Designing a minibinder for a Micromonosporaceae nucleoid-associated protein

The target is the nucleoid-associated protein GA0070215_12938 from Micromonosporaceae, or possibly one domain of it. Its site combines helix, strand and loop residues, many of them hydrophobic. The binder is a helical protein of 67 residues.

Target sequence: MTPELQQLLDRAQAFEQSMRDAQDTLARSVVTGRSADGAVTMVVSGLGRLQAVRVDPDVFDRRDPEALQDAIAQAVRAAAASAGALAEQKLGPVEITLH

Starting binder: MSGERRERLREAVFRIFMEAVRRAGSAEEAERIAQAYPEVYRRLERIFERLGDSEEARREIERLLRE

Structure prediction before any mutation:
């Protein structure tokens, strides 16, 4: 085993452990996304797993199905952006180039 | 009478839809489910226009929810 090969194997193992640690941290983390009017709130993990949805009851009473669809979409996109920002915080400034 | 039953049926469809959104495995899946809601809502309204709050309407709503 050459020293260069051993060093590469050590780096690969450390990278895998760092990735597992980051994934565990993200899985235990939660972020929220809310629609612009606050009518829909989604709670997702840092990995994007949906954990809860809260809908203001007034949304149902408006009888506006497109408004509900839009609010959910806004909340989803906000939650995805928050999860992505958290993931970037946990993984940056570490740039992982495994191709 | 019919107004109250229609409102209860609308609420039931809403609750079933929201339960599907809550059970989605991801926020992306929840958004895909949400994209279907306006058409489900409009089909429900057309069922009420055609059949009122009859038992036939109830059966048709149950069929809609299985789609």
């Amino acid at each position: 085993m050459t020293p260069e090969l051993q060093q590469l194997l050590d780096r690969a193992q450390a990278f895998e452990q760092s990735m597992r640690d980051a994934q565990d941290t993200l899985a235990r983390s939660v972020v929220t996304g809310r629609s612009a009017d606050g009518a829909v709130t989604m709670v997702v993990s840092g990995l994007g797993r949906l954990q809860a949805v809260r809908v203001d009851p007034d949304v149902f009473d408006r009888r506006d199905p497109e408004a509900l669809q839009d609010a959910i979409a806004q909340a989803v996109r906000a939650a995805a952006a928050s999860a992505g920002a958290l993931a970037e915080q946990k993984l940056g400034p570490v740039e992982i180039t495994l191709h | 009478m019919s107004g109250e039953r229609r409102e209860r049926l609308r609420e039931a469809v809403f609750r079933i839809f929201m339960e599907a959104v809550r059970r989605a495995g991801s926020a992306e899946e929840a958004e895909r489910i949400a994209q279907a809601y306006p058409e489900v809502y409009r089909r429900l309204e057309r069922i009420f226009e055609r059949l009122g709050d009859s038992e036939e309407a109830r059966r048709e709503i149950e069929r809609l929810l299985r789609e």

The binder's first helix lies against target Val53, Val55, Phe60 and Leu68, and its second follows the target helix from Pro65 to Val76. All structures and binding changes described here are computed predictions, not laboratory observations. Each variant makes replacements in the parent sequence, meaning the best binder so far, and is compared with it.

1. In the first helix, glutamate 7 goes to tyrosine and arginine 22 to leucine. Glu7 touches target Phe60 and forms a salt bridge with Arg63, while Arg22 rests on target Val53. The variant ranks lower and cannot be placed reliably on the target. Losing the salt bridge may contribute, but either replacement could be responsible.

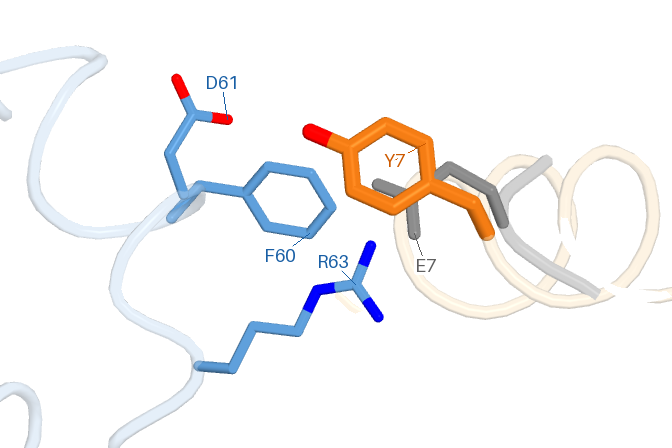
Glutamate 7 to tyrosine on the parent's pose, with the old side chain gray, the new one orange and target Phe60, Asp61 and Arg63 blue. Dashes in these pictures mark polar contacts in a single prediction; the text goes by what most predictions agree on, which may be fewer bonds.

2. This variant changes glutamate 11 to histidine and glutamate 31 to aspartate. Glu11 meets target Phe60, and Glu31, in the second helix, meets target Ala73 and Val76. The pair is predicted to be strongly deleterious. No dependable binding geometry emerges; perhaps aspartate is too short to maintain the packing, or histidine fits poorly.

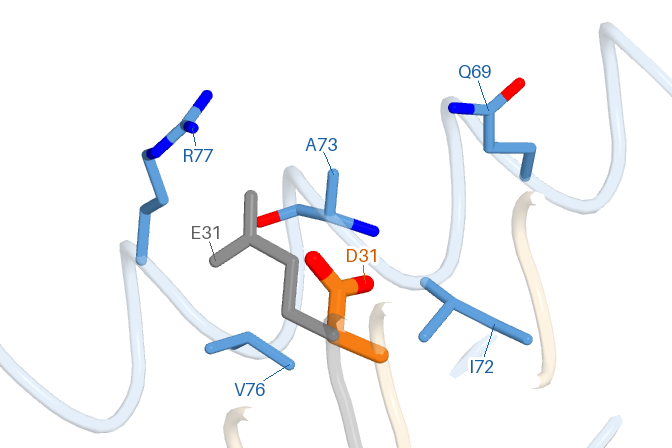
Glutamate 31 to aspartate on the parent's pose, near target Ile72, Ala73 and Val76.

3. In the second helix, alanine 30 goes to tryptophan and proline 38 to threonine. Ala30 grazes target Met42, Leu50 and Ile72, while Pro38 sits against target Pro65, Glu66 and Gln69. The variant underperforms badly in silico. Its placement is uncertain, and crowding by the large indole ring is one possible cause.

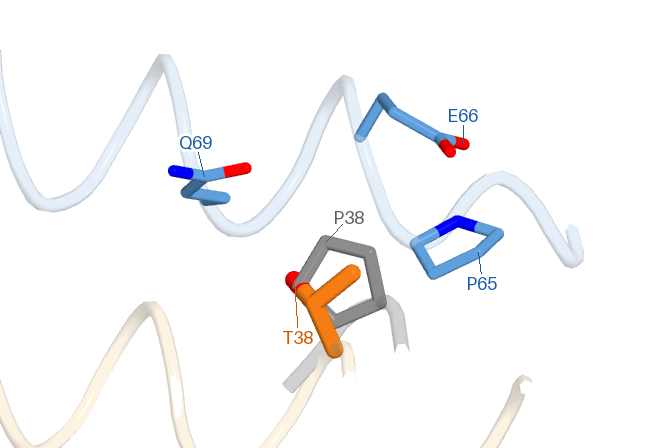
Proline 38 to threonine on the parent's pose, beside target Pro65, Glu66 and Gln69.

4. Serine 26 to glutamine alters the loop between the first two helices, where serine brushes target Gly48 and Leu50. The replacement is predicted to be deleterious and leaves the complex poorly defined. Such light contacts explain little, so serine may instead help shape the turn.

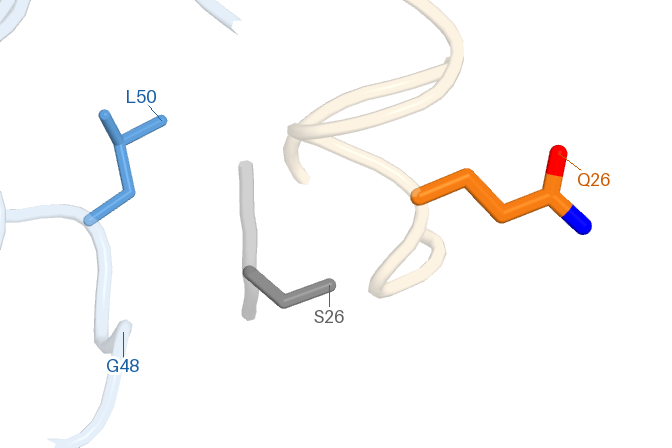
Serine 26 to glutamine on the parent's pose, near target Gly48 and Leu50.

5. Glutamate 7 to serine accompanies serine 26 to aspartate. Glu7 contacts target Phe60 and Arg63, and Ser26 skims target Gly48 and Leu50. This variant ranks far lower, with no reliable placement. Both variants that remove the Glu7 salt bridge have fared poorly, though neither isolates that loss.

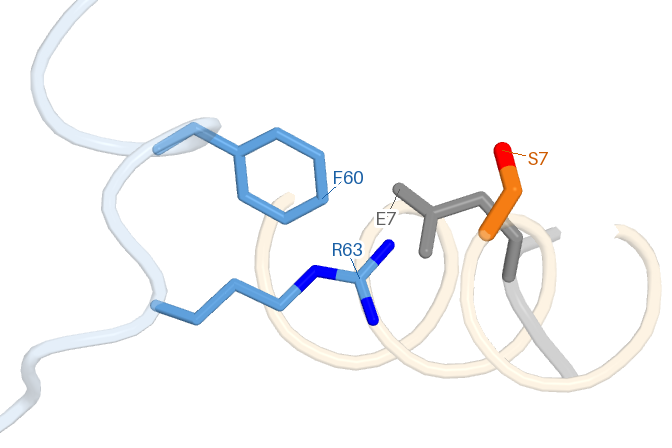
Glutamate 7 to serine on the parent's pose, beside target Phe60 and Arg63.

6. Alanine 24 goes to tyrosine in the loop, and tyrosine 41 to tryptophan in the second helix. Ala24 just reaches target Leu50, while Tyr41 lies against target Arg63 and Pro65. The combination is predicted to be very damaging. The binding geometry is unresolved, and either larger side chain might lack room.

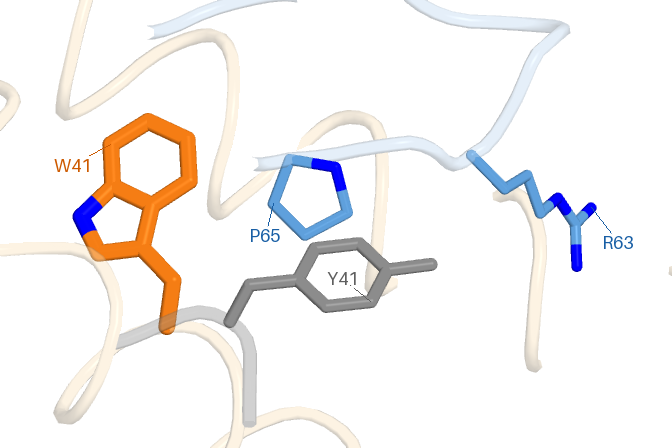
Tyrosine 41 to tryptophan on the parent's pose, beside target Arg63 and Pro65.

7. Isoleucine 16 goes to lysine in the first helix, and arginine 58 to glutamate in the third. Neither original residue contacts the target consistently. The variant ranks higher and becomes the parent sequence. The new residues also stay off the interface, but binder Phe17 gains contact with target Ile72. The benefit is probably indirect, perhaps through how the binder's helices settle together.

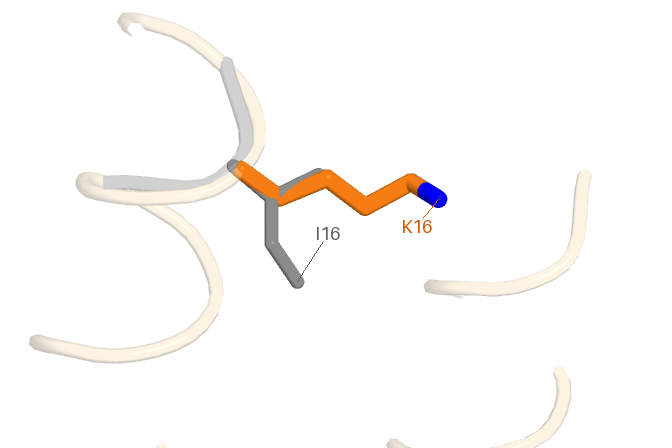
Isoleucine 16 to lysine, with no target residue near enough to draw.

8. Alanine 30 to valine changes a residue that only brushes target Met42, Leu50 and Ile72. The replacement is predicted to be beneficial and is carried forward. Val30 packs against target Met42 and Val53, suggesting that a modest hydrophobic side chain fills spare room over the strands. Binder Phe14 trades target Leu68 for Val59, while binder Arg22 and Ala27 lose target Val53 and Val76, respectively.

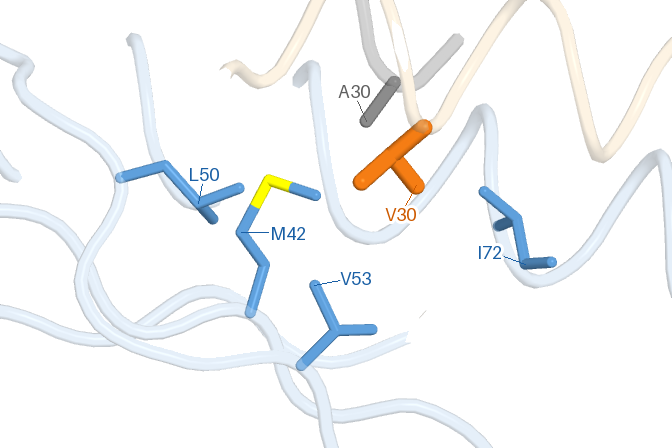
Alanine 30 to valine among target Met42, Leu50, Val53 and Ile72.

9. In the second helix, alanine 27 goes to leucine and tyrosine 37 to methionine. Ala27 now touches target Leu98, and Tyr37 covers target Pro65 and Leu68. The variant ranks far lower. Leu27 reaches target Val44, Val76 and Ala80, while Met37 meets target Leu68 and Ile72 but not Pro65. Although binder Phe14 regains target Leu68, Phe17 loses target Leu68 and Ile72, and Val30 loses target Val53. The new packing apparently fails to repay what is displaced.

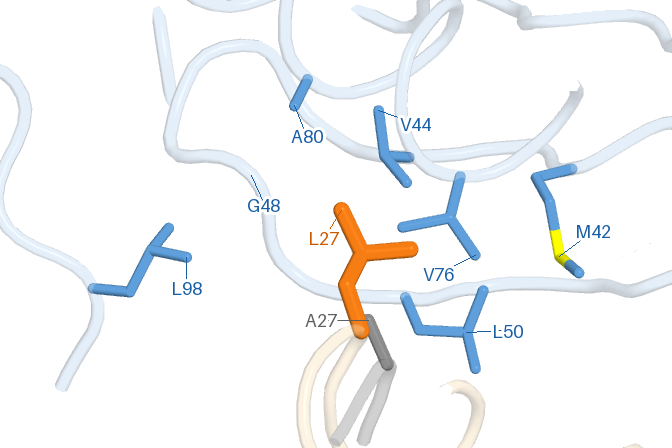
Alanine 27 to leucine near target Val44, Val76, Ala80 and Leu98.

10. Phenylalanine 14 to alanine comes with arginine 42 to methionine. Phe14 rests on target Val59 and Phe60, and Arg42 forms a salt bridge with target Glu66. In silico, the variant underperforms by a wide margin and has no convincing placement. Removing the aromatic ring, the charge pair or both is the likely cause.

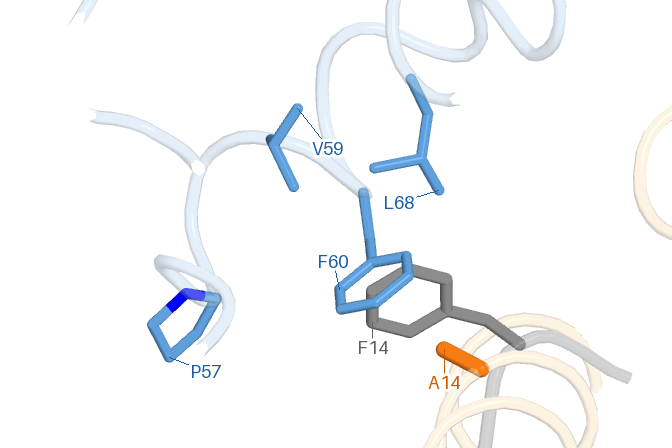
Phenylalanine 14 to alanine near target Pro57, Val59, Phe60 and Leu68.

11. Glycine 25 to lysine changes a loop residue in marginal contact with target Leu50. It is predicted to be neutral, and the parent sequence stays. Lys25 only grazes target Leu50 and His99, probably leaving its charge in solvent.

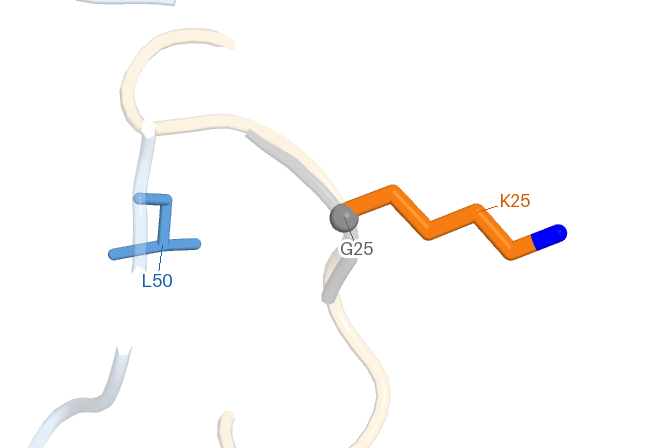
Glycine 25 to lysine beside target Leu50.

12. Valine 21 goes to leucine in the first helix, and leucine 44 to valine in the second. Val21 touches target Val53, whereas Leu44 has no lasting target contact. The variant outperforms the parent sequence in silico, and both replacements are kept. Leu21 only skims target Val55 and Ile72, and Val44 remains off the interface. Binder Arg10 stops packing against target Arg63, and Val30 loses target Met42. These contacts do not readily explain the gain.

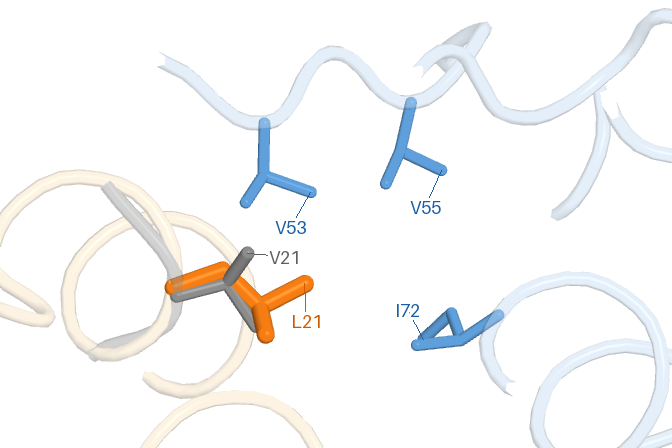
Valine 21 to leucine near target Val53, Val55 and Ile72.

13. Alanine 27 to leucine is paired with proline 38 to valine. Ala27 contacts target Leu98, and Pro38 contacts target Pro65, Glu66 and Gln69. The variant ranks about level and is not kept. Val38 retains proline's partners, while Leu27 meets target Met42, Val44 and Val76. Binder Val30 swaps target Val53 for Met42, and binder Ala34 and Arg42 gain target Gln69 and Pro65, respectively. Leucine can apparently be accommodated, which casts suspicion on Met37 in variant 9, although the parent sequences differ.

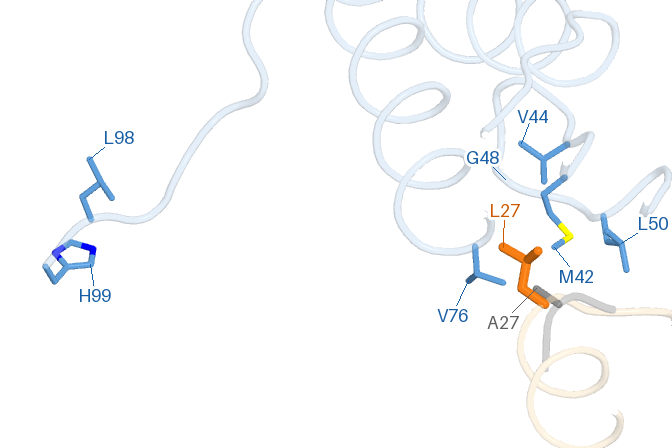
Alanine 27 to leucine near target Met42, Val44, Val76 and Leu98.

14. Leucine 21 to methionine alters a side chain lightly touching target Val55 and Ile72. It is predicted to be tolerated without advantage, so leucine stays. Met21 settles against target Ile72, and binder Phe14 gains target Pro57. Added contact need not improve predicted binding, perhaps here because ordering a flexible methionine has a cost.

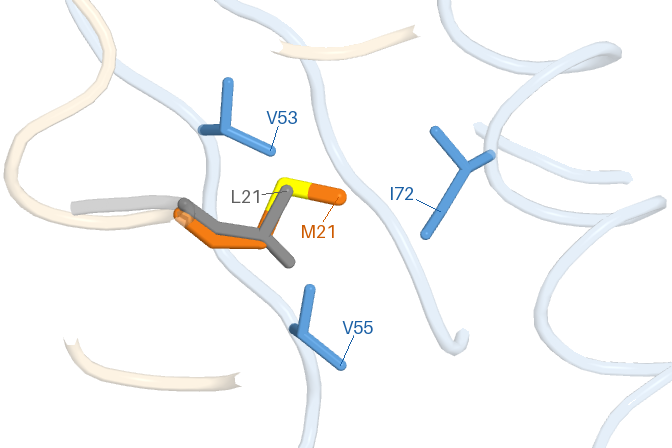
Leucine 21 to methionine near target Val53, Val55 and Ile72.

15. Valine 30 to glutamate replaces a residue resting on target Val53. The change is predicted to be highly damaging, and no trustworthy complex results. Glutamate would probably bury an unpaired charge among hydrophobic residues, which fits valine's earlier advantage over alanine.

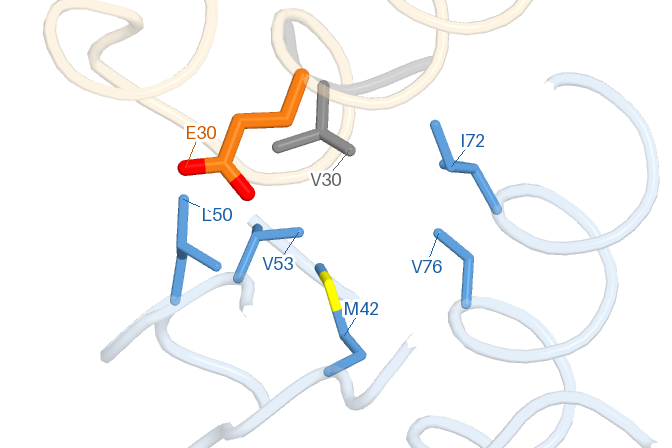
Valine 30 to glutamate on the parent's pose, among target Met42, Leu50, Val53 and Ile72.

16. Phenylalanine 17 to tyrosine accompanies glycine 25 to arginine. Phe17 lies against target Leu68 and Ile72, while Gly25 brushes target Leu50. The pair is predicted to be neutral and is not retained. Tyr17 makes no consistent target contact, and Arg25 remains marginal at target Leu50. Unless the replacements offset each other, the Phe17 contacts seem dispensable here.

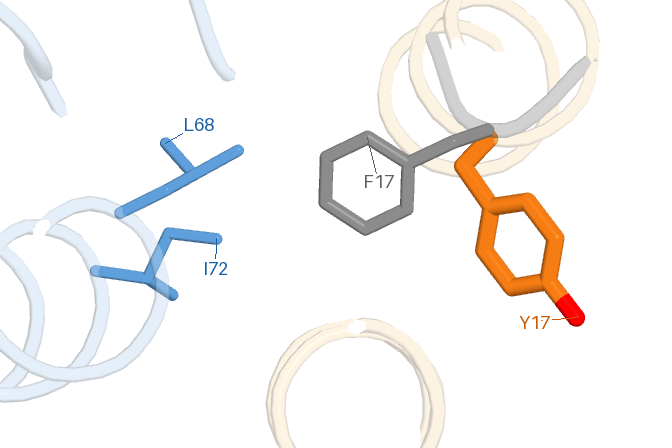
Phenylalanine 17 to tyrosine near target Leu68 and Ile72.

17. Arginine 10 goes to leucine and alanine 34 to arginine. Arg10 touches target Phe60 near the like charge of target Arg63, and Ala34 sits against target Ile72. The variant ranks far lower, with its placement uncertain. Any relief of repulsion may be outweighed by forcing a long, charged side chain into alanine's space, though neither replacement is tested alone.

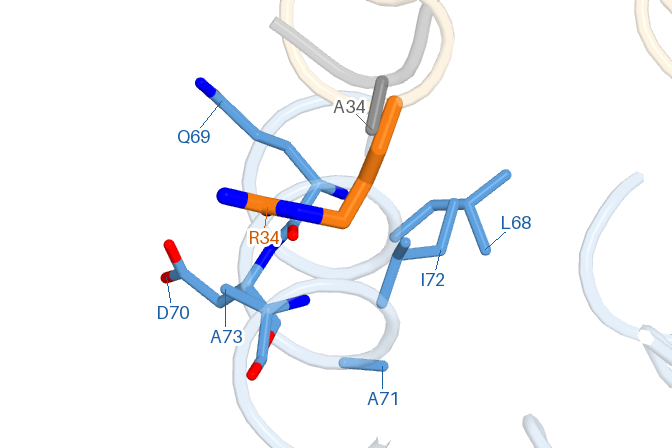
Alanine 34 to arginine on the parent's pose, near target Leu68, Gln69, Ile72 and Ala73.

The best design is variant 12, which ranks far higher than the start and has a confidently predicted interface. It carries isoleucine 16 to lysine, valine 21 to leucine, alanine 30 to valine, leucine 44 to valine and arginine 58 to glutamate.

Final binder: MSGERRERLREAVFRKFMEALRRAGSAEEVERIAQAYPEVYRRVERIFERLGDSEEAEREIERLLRE

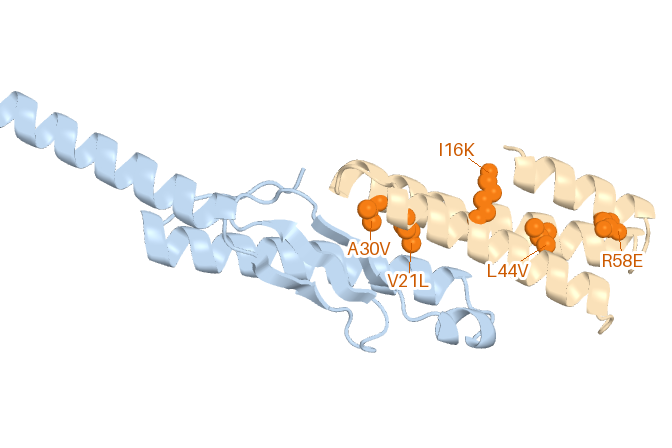
The final complex, with the target pale blue, the binder pale orange and side chains that differ from the start as orange spheres.

The predictions favor a closely fitted hydrophobic face flanked by salt bridges. The clearest evidence is at binder position 30, where valine against target Val53 ranks above alanine and far above glutamate. The modelled interface also uses aromatic rings: Phe14 on target Val59 and Phe60, Tyr37 on target Pro65 and Leu68, and Tyr41 on target Arg63 and Pro65. Compact residues at binder positions 34 and 38 fit against the target helix, while binder Glu11, Met18 and Glu31 cover target Phe60, Val55 and Val76, respectively. Binder Glu7 and Arg42 complement the charges of target Arg63 and Glu66. Most of these preferences rest on contacts or paired replacements and are therefore less certain.

Binder position 21 accepts leucine or methionine, position 25 accepts a positive charge, and replacements away from the interface can help. The predictions argue against a negative charge at position 30 and against replacing Ser26. More tentatively, they disfavor much greater bulk at positions 30 and 34 and the removal of Phe14, Tyr37 or either salt bridge.